# Recognition of a DUF2218 domain by a helical minibinder

The surface that the binder covered on the DUF2218 domain-containing protein from Rhodobacterales was largely helical. It combined positively charged arginines and lysines with nonpolar patches of phenylalanine, isoleucine and proline.

Target sequence: MPIATARFATPNAGRLLDQLAKHFAHKITVEQAGDVTRFALPPGPAEGRADADGLTLKARGETPEALARGQRILEDHLLRFAFREKPAPLDWTRQPG

Starting binder, with 64 residues and three helices: MSDIEQLKELYEFLRKHASLEEAKRVIKKKYEGFKHDVEDGLLTPEEFSENKEVLIEMIEELER

The predicted pose of the binder on its target:
Amino acid sequence: MPIATARFATPNAGRLLDQLAKHFAHKITVEQAGDVTRFALPPGPAEGRADADGLTLKARGETPEALARGQRILEDHLLRFAFREKPAPLDWTRQPG
Amino acid sequence: MSDIEQLKELYEFLRKHASLEEAKRVIKKKYEGFKHDVEDGLLTPEEFSENKEVLIEMIEELER
Repeated sequence: MPIATARFATPNAGRLLDQLAKHFAHKITVEQAGDVTRFALPPGPAEGRADADGLTLKARGETPEALARGQRILEDHLLRFAFREKPAPLDWTRQPG
Repeated sequence: MSDIEQLKELYEFLRKHASLEEAKRVIKKKYEGFKHDVEDGLLTPEEFSENKEVLIEMIEELER
């Protein structure tokens, strides 16, 4: 299953990940364990991992189209919450699953 | 936090810190994001309509 990964450098990773989790919890299954949050997004499973310097996002999809949808969902919502930081679009690296 | 609460915070930020052109670009991007949310099953049509009305009000206020 294809995977895409992106890193968002921010001093606010924990807060932003928590905002993502709270936003999605009323729509989909969200599971938090330690510094990792897992999202059962419609196109496929996704996760975020926060550390002191940033947030790492992963999207998975069975097809290139599903993967791209997962990437868009994660990026769009993250940048929506991080608007005060004036974020640039994320650089995604695709990996074979 | 609801989308509406987030949009209110965004409006205050844009009003204080962004040019009208920059604010319009950000608002248009928000609109496209909400459209995708409906397509992805993450936002209902009713919620989208409510969000869209707020985005329109934001533009009107910024242009005033």

All structures and outcomes described here were predicted by computation, and none was measured. Each mutant was made from the best design so far, the incumbent, and compared with it.

## The end of helix 2 and its neighbours

The first mutant was Asp3→Phe/Lys29→Ile/Asp40→Ala. In the binder, Asp3 on helix 1 had grazed target His23 and Arg80, while Lys29 on helix 2 had no lasting contact. Asp40, at the end of helix 2, had formed a salt bridge with target Arg69 and rested against Ile73. The mutant ranked far lower and could not be placed reliably on the target. Loss of the salt bridge was one possible cause.

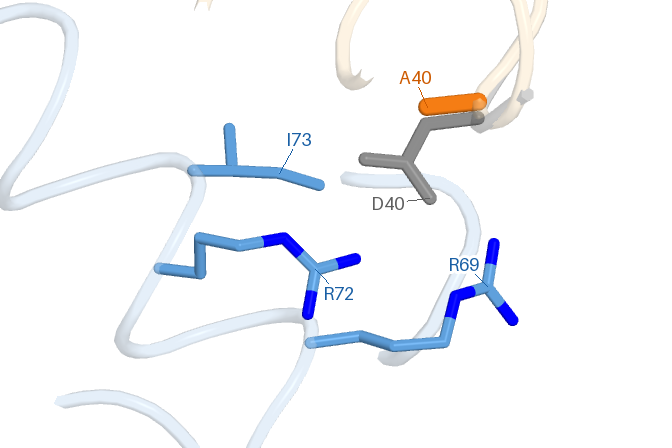
Asp40→Ala, overlaid on the earlier pose, with the old side chain in gray, the new one in orange and target Arg69, Arg72 and Ile73 in blue. Each close-up shows one of several predicted models, with close polar atoms joined by dashes; some don't hold up in repeat predictions, and the text doesn't count them.

Asp3→Ile/Leu10→Ile/Asp40→Lys altered the same two aspartates along with Leu10, which had lain against target Phe83 from helix 1. A weaker binder was expected, with no dependable binding geometry. Lysine beside target Arg69 would exchange attraction for repulsion, although its effect was not isolated.

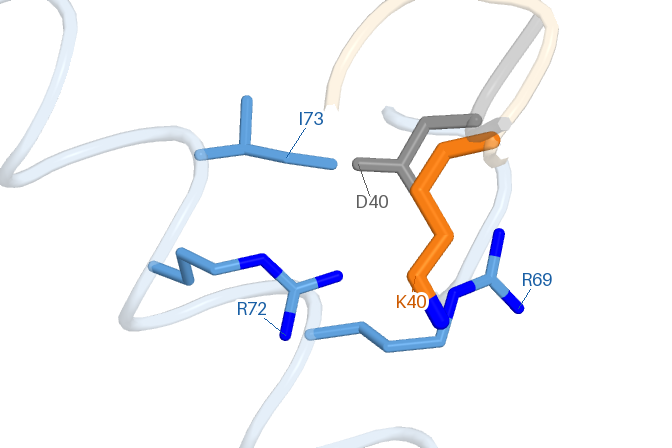
Asp40→Lys, overlaid on the earlier pose, beside target Arg69, Arg72 and Ile73.

Leu10→Lys/Phe13→Glu/Asp40→Val replaced the partner of target Arg69 and two helix 1 residues that had covered target Phe83, with Phe13 also reaching Arg84. It ranked far below the incumbent, and its placement was uncertain. Two charged groups probably made a poor cover for an aromatic ring, but any of the substitutions could have contributed.

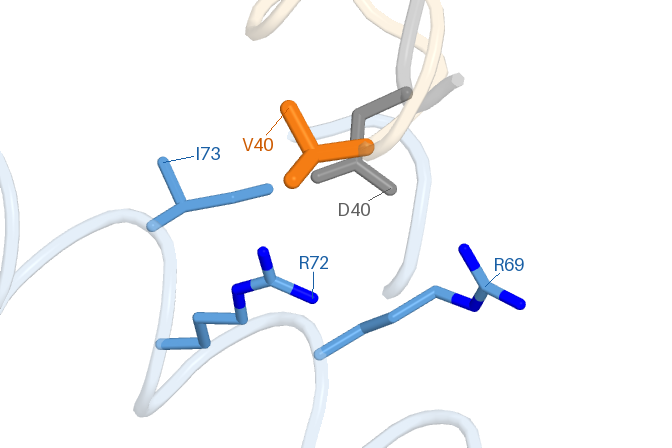
Asp40→Val with target Arg69, Arg72 and Ile73.

## The loop and the face of helix 1

Leu43→His changed a residue in the binder's loop between helices 2 and 3, where leucine had only brushed target Lys27. This mutant ranked lower and had no well-defined position on the target. So slight an original contact did not explain the result.

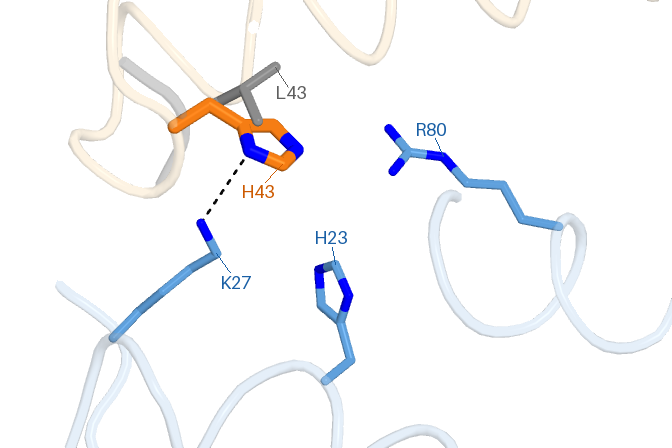
Leu43→His with target His23, Lys27 and Arg80.

Phe13→Glu, made alone, exchanged the helix 1 ring that had lain against target Phe83 and Arg84. The prediction was for a weaker binder, without a trustworthy model of the complex. Glutamate could in principle pair with the arginine, but broad aromatic packing apparently suited this patch better.

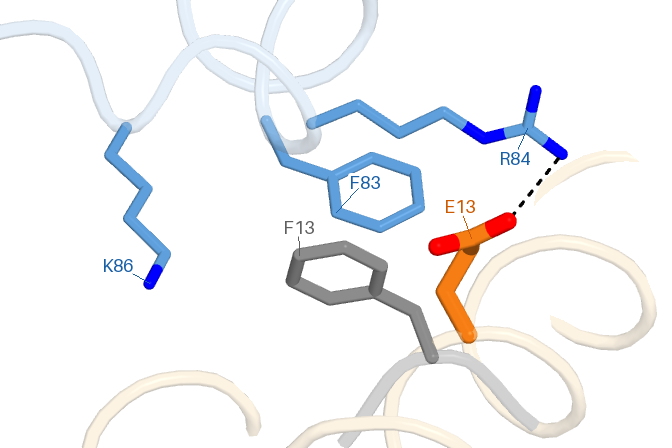
Phe13→Glu with target Phe83, Arg84 and Lys86.

Leu10→Tyr/Leu42→Met/Leu43→Phe replaced three binder leucines. Leu10 had touched target Phe83, Leu43 had skimmed Lys27, and Leu42 had reached from the loop into a patch formed by target Phe24, Pro42 and Ile73. The mutant ranked lower, and its contacts could not be assigned. All three replacements retained much nonpolar surface, so a mismatch of size or shape seemed plausible.

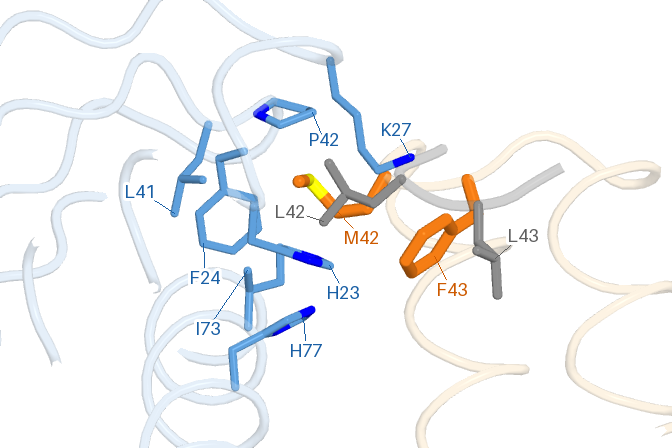
Leu42→Met/Leu43→Phe with target Phe24, Lys27, Pro42 and Ile73.

## The acidic side of helix 2

In Leu10→Phe/Asp37→Glu/Leu42→His, the leucines facing target Phe83 and the Phe24 patch changed together with Asp37 of helix 2. That aspartate had made a salt bridge to target Arg80 and a hydrogen bond to His77, close to the like charge of Asp76. The combination was expected to bind more weakly and gave no reliable arrangement. A more polar residue in the Phe24 patch may have been part of the cost.

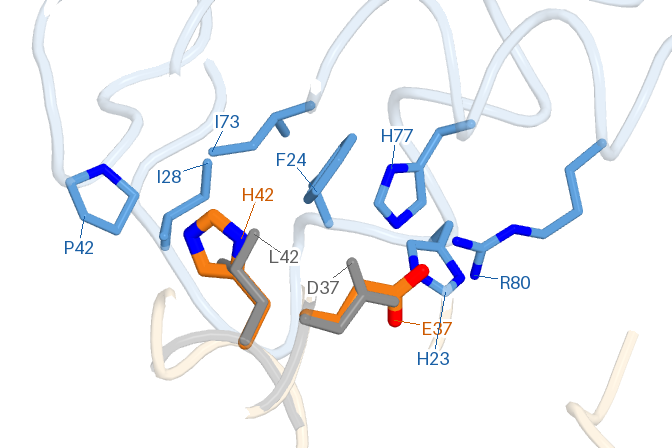
Leu42→His and Asp37→Glu, overlaid on the earlier pose, with target Phe24, Ile73, His77 and Arg80.

Asp37→Glu by itself kept the charge that had engaged target His77 and Arg80 and added one methylene group. It ranked lower, with its binding mode unresolved. Since the charge was unchanged, the reach or flexibility of the side chain probably mattered.

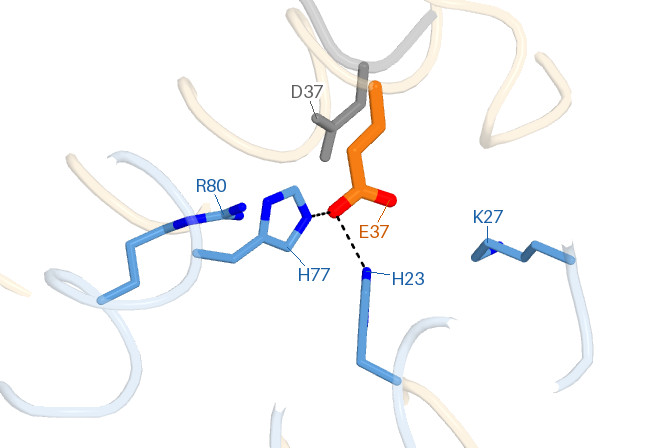
Asp37→Glu with target His23, Lys27, His77 and Arg80.

Gln6→His/Asp40→Tyr/Leu42→Tyr introduced rings at three binder positions. Gln6 on helix 1 had leaned on target Phe81, Asp40 had paired with Arg69, and Leu42 had covered the Phe24 patch. The incumbent ranked higher than this mutant, whose docking was uncertain. Two nearby tyrosines might have crowded the region around target Ile73.

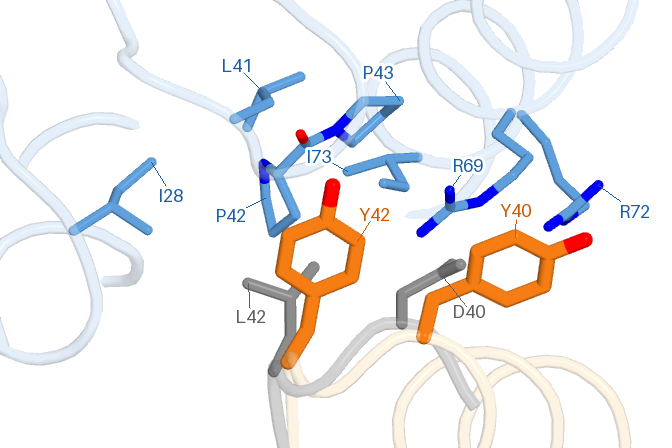
Asp40→Tyr/Leu42→Tyr, overlaid on the earlier pose, with target Pro42, Arg69, Arg72 and Ile73.

Asp40→Ala alone left a methyl group where the binder had met target Arg69 and Ile73. A far weaker binder was predicted, and no credible complex emerged. This substitution was thus sufficient for a large drop like that of the first mutant. Alanine gave up both charge and packing surface, and either loss could have mattered. The starting design remained the incumbent.

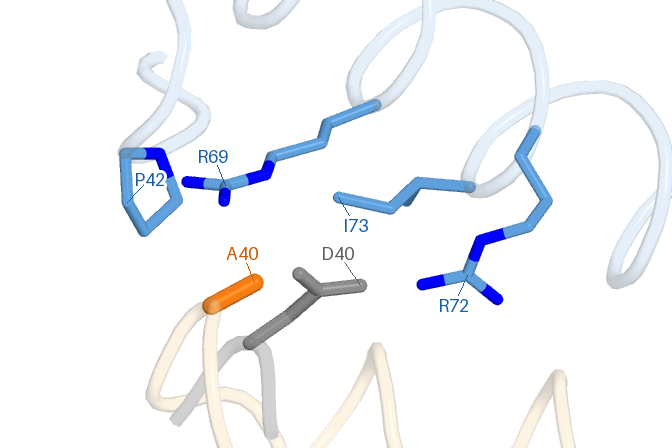
Asp40→Ala with target Pro42, Arg69, Arg72 and Ile73.

## Around target Arg80, Phe81 and Phe83

Gln6→Asn/His36→Leu/Ile59→Val made one change in each binder helix. Gln6 had contacted target Phe81, His36 had lain along Arg72, and Ile59 had no persistent partner on the target. The mutant ranked higher and became the incumbent.

Asn6 kept the Phe81 contact and formed a hydrogen bond to the backbone of target Arg80. Leu36 still lay along Arg72, and Val59 stayed out of the interface. Elsewhere, binder Met1 gained packing against target Phe81 and a backbone hydrogen bond to His23, while binder Asp3 formed a salt bridge with Arg80. Better seating of the binder's amino terminus may have helped, as may leucine's fit to the hydrocarbon stem of an arginine, but no single substitution could be credited.

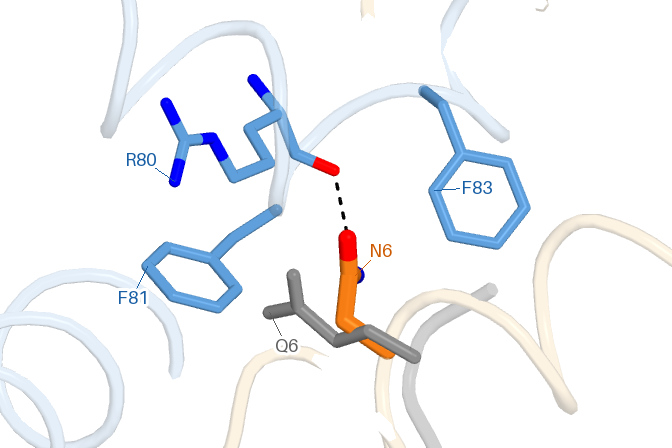
Gln6→Asn with target Arg80, Phe81 and Phe83.

On this new background, Lys30→Arg changed a helix 2 residue that had pressed against target Arg80 despite their shared positive charge. The mutant was expected to be a far stronger binder and was carried forward as the incumbent. Arg30 showed the same packing and the same close approach of like charges, while binder Asn6 lost its contact with target Phe81. These contacts did not explain the gain. One possibility was that the flat guanidinium group, with its dispersed charge, lay against another arginine more comfortably than lysine's compact ammonium group did.

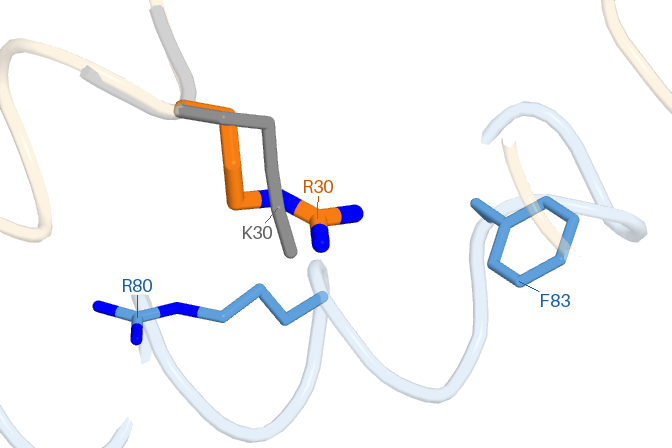
Lys30→Arg with target Arg80 and Phe83.

Leu10→Ala shortened one of the helix 1 side chains resting on target Phe83. The ranking was essentially unchanged, and the incumbent was kept. Alanine still touched the ring, suggesting that a small nonpolar group sufficed in this background, perhaps because binder Phe13 also covered it.

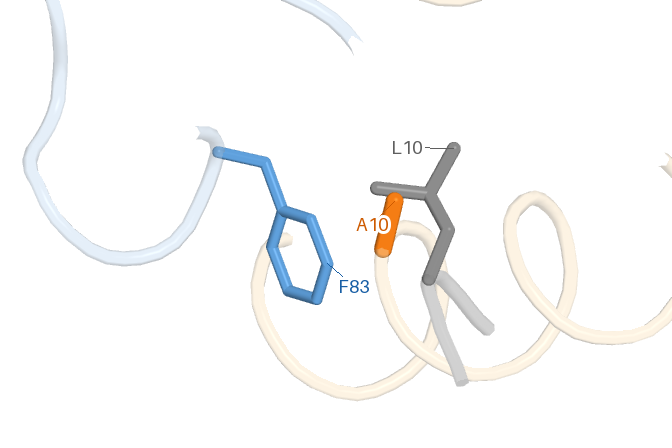
Leu10→Ala with target Phe83.

Gly33→Trp/Phe34→Leu/Asp37→Glu reshaped helix 2 around target Arg80, which Gly33 had scarcely reached, Phe34 had packed against and Asp37 had held in a salt bridge. The mutant ranked lower.

Trp33 formed a hydrogen bond to target Asp76 and lay across Asp76, Leu79 and Arg80. Glu37 kept the salt bridge and made hydrogen bonds to target His23 and His77, and binder Asp3, Asn6 and Arg30 gained contacts too. However, Leu34 almost lost touch with Arg80, and binder Leu42 parted from target Phe24. The lost packing may have outweighed the new hydrogen bonds, which must compete with water. Glu37 had also been unfavorable alone in the starting design.

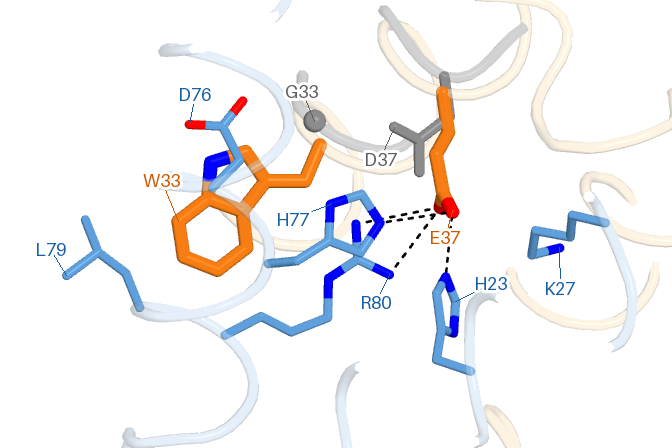
Gly33→Trp/Asp37→Glu with target His23, Asp76, His77, Leu79 and Arg80.

Arg30→Ile put an uncharged, branched side chain where the binder's arginine had lain against target Arg80. Predicted binding was about the same, so the incumbent stayed. Ile30 preserved the packing without the repulsion. Binder Asn6 regained target Phe81, Asp37 its hydrogen bond to His77, and Glu47 its salt bridge to Lys27, while the backbone hydrogen bond from Leu42 to Lys27 was lost. Positive charge thus seemed unnecessary at position 30, where both arginine and isoleucine may have offered packing without lysine's concentrated charge.

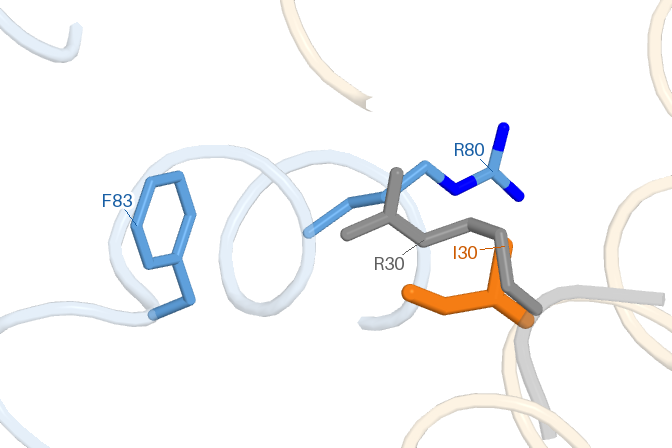
Arg30→Ile with target Arg80 and Phe83.

## Around target Arg72 and Ile73

Phe34→Tyr/Leu36→Glu/Leu42→Tyr added polar groups to three nonpolar binder positions. Phe34 had rested on target Arg80 and Leu36 on Arg72, while Leu42 had covered Phe24, Pro42 and Ile73 and made its backbone hydrogen bond to Lys27. This mutant fell far below the incumbent.

Tyr34 still met Arg80, but Glu36 lost the Arg72 contact and sat near the negative charge of target Asp76. Tyr42 lay against Phe24, Lys27 and Ile73, giving up Pro42 and the backbone bond. Repulsion and a poorer loop fit were plausible causes, which new contacts from binder Glu9, Arg30 and Asp37 evidently did not offset.

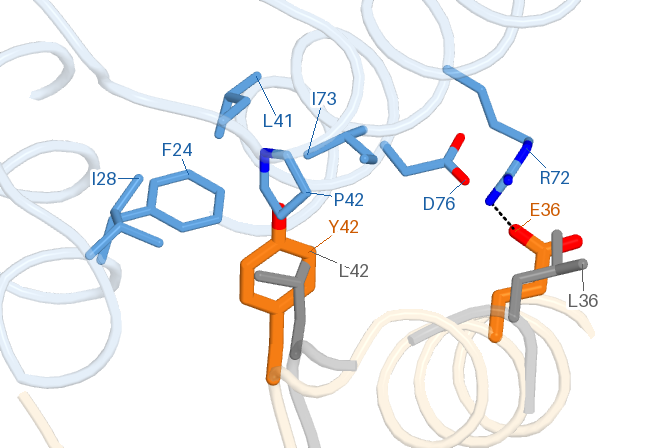
Leu36→Glu/Leu42→Tyr with target Phe24, Pro42, Arg72, Ile73 and Asp76.

Asp40→Val replaced a binder residue that by then bridged both target Arg69 and Arg72 and touched Ile73. The mutant ranked about level with the incumbent and was not adopted. Val40 lost the salt bridges but nestled against target Pro42 and Ile73. Binder Leu36 spread onto Arg69 and Ile73, and Asp37 recovered its bond to His77, although Leu42 left Phe24. Nonpolar packing apparently compensated for the charge, as the smaller alanine perhaps could not. That comparison was tentative, because alanine and the earlier valine combination had been made in the starting design.

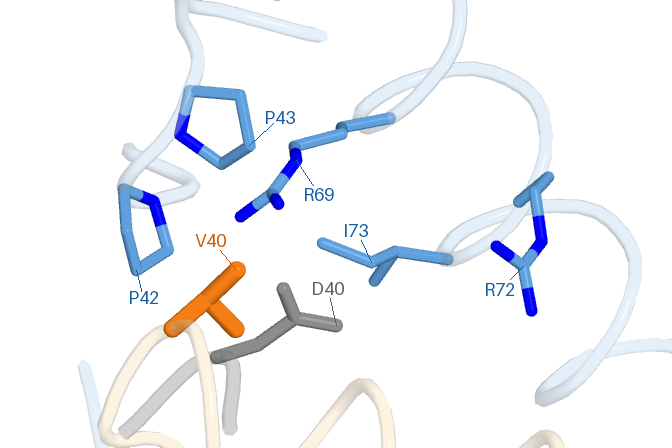
Asp40→Val with target Pro42, Arg69, Arg72 and Ile73.

## The interface as a whole

The best design carried Gln6→Asn/Lys30→Arg/His36→Leu/Ile59→Val. It ranked far higher than the start, and its interface was predicted with confidence.

Final sequence: MSDIENLKELYEFLRKHASLEEAKRVIKKRYEGFKLDVEDGLLTPEEFSENKEVLIEMVEELER

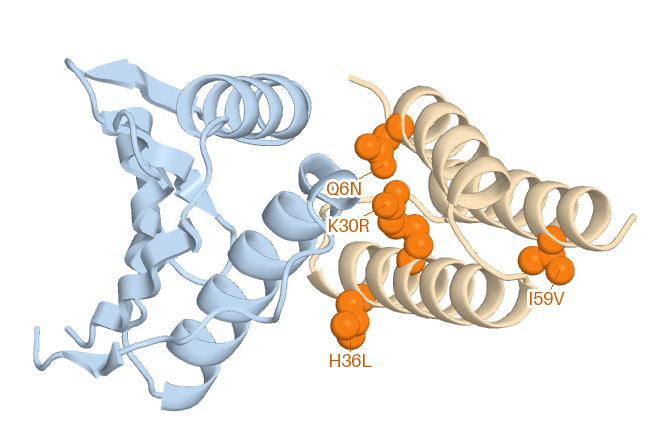
The final complex, with the target in pale blue, the binder in pale orange and the side chains that differ from the start as orange spheres.

On binder helix 1, the predictions favored an aromatic Phe13 over glutamate against target Phe83 and Arg84, and accepted either leucine or alanine at position 10. Around target Arg80, they favored arginine or isoleucine at binder position 30 and the short acid Asp37, with Phe34 supplying further packing. Position 40 accepted aspartate facing target Arg69 and Arg72 or, in the improved background, valine against Pro42 and Ile73. Asn6 and Leu36 were favored as part of a group with Val59. Leu42 suited the target's Phe24 patch, although neither it nor Phe34 was varied alone.

The clearest choices to avoid, according to the predictions, were Glu13, Lys30, Glu37, Ala40 and His43, and combined substitutions also cast doubt on an acid at position 36 and rings at position 42. Overall, the predictions favored meeting this basic surface with a few precisely placed acids, surrounded by side chains that packed against its arginines and nonpolar patches.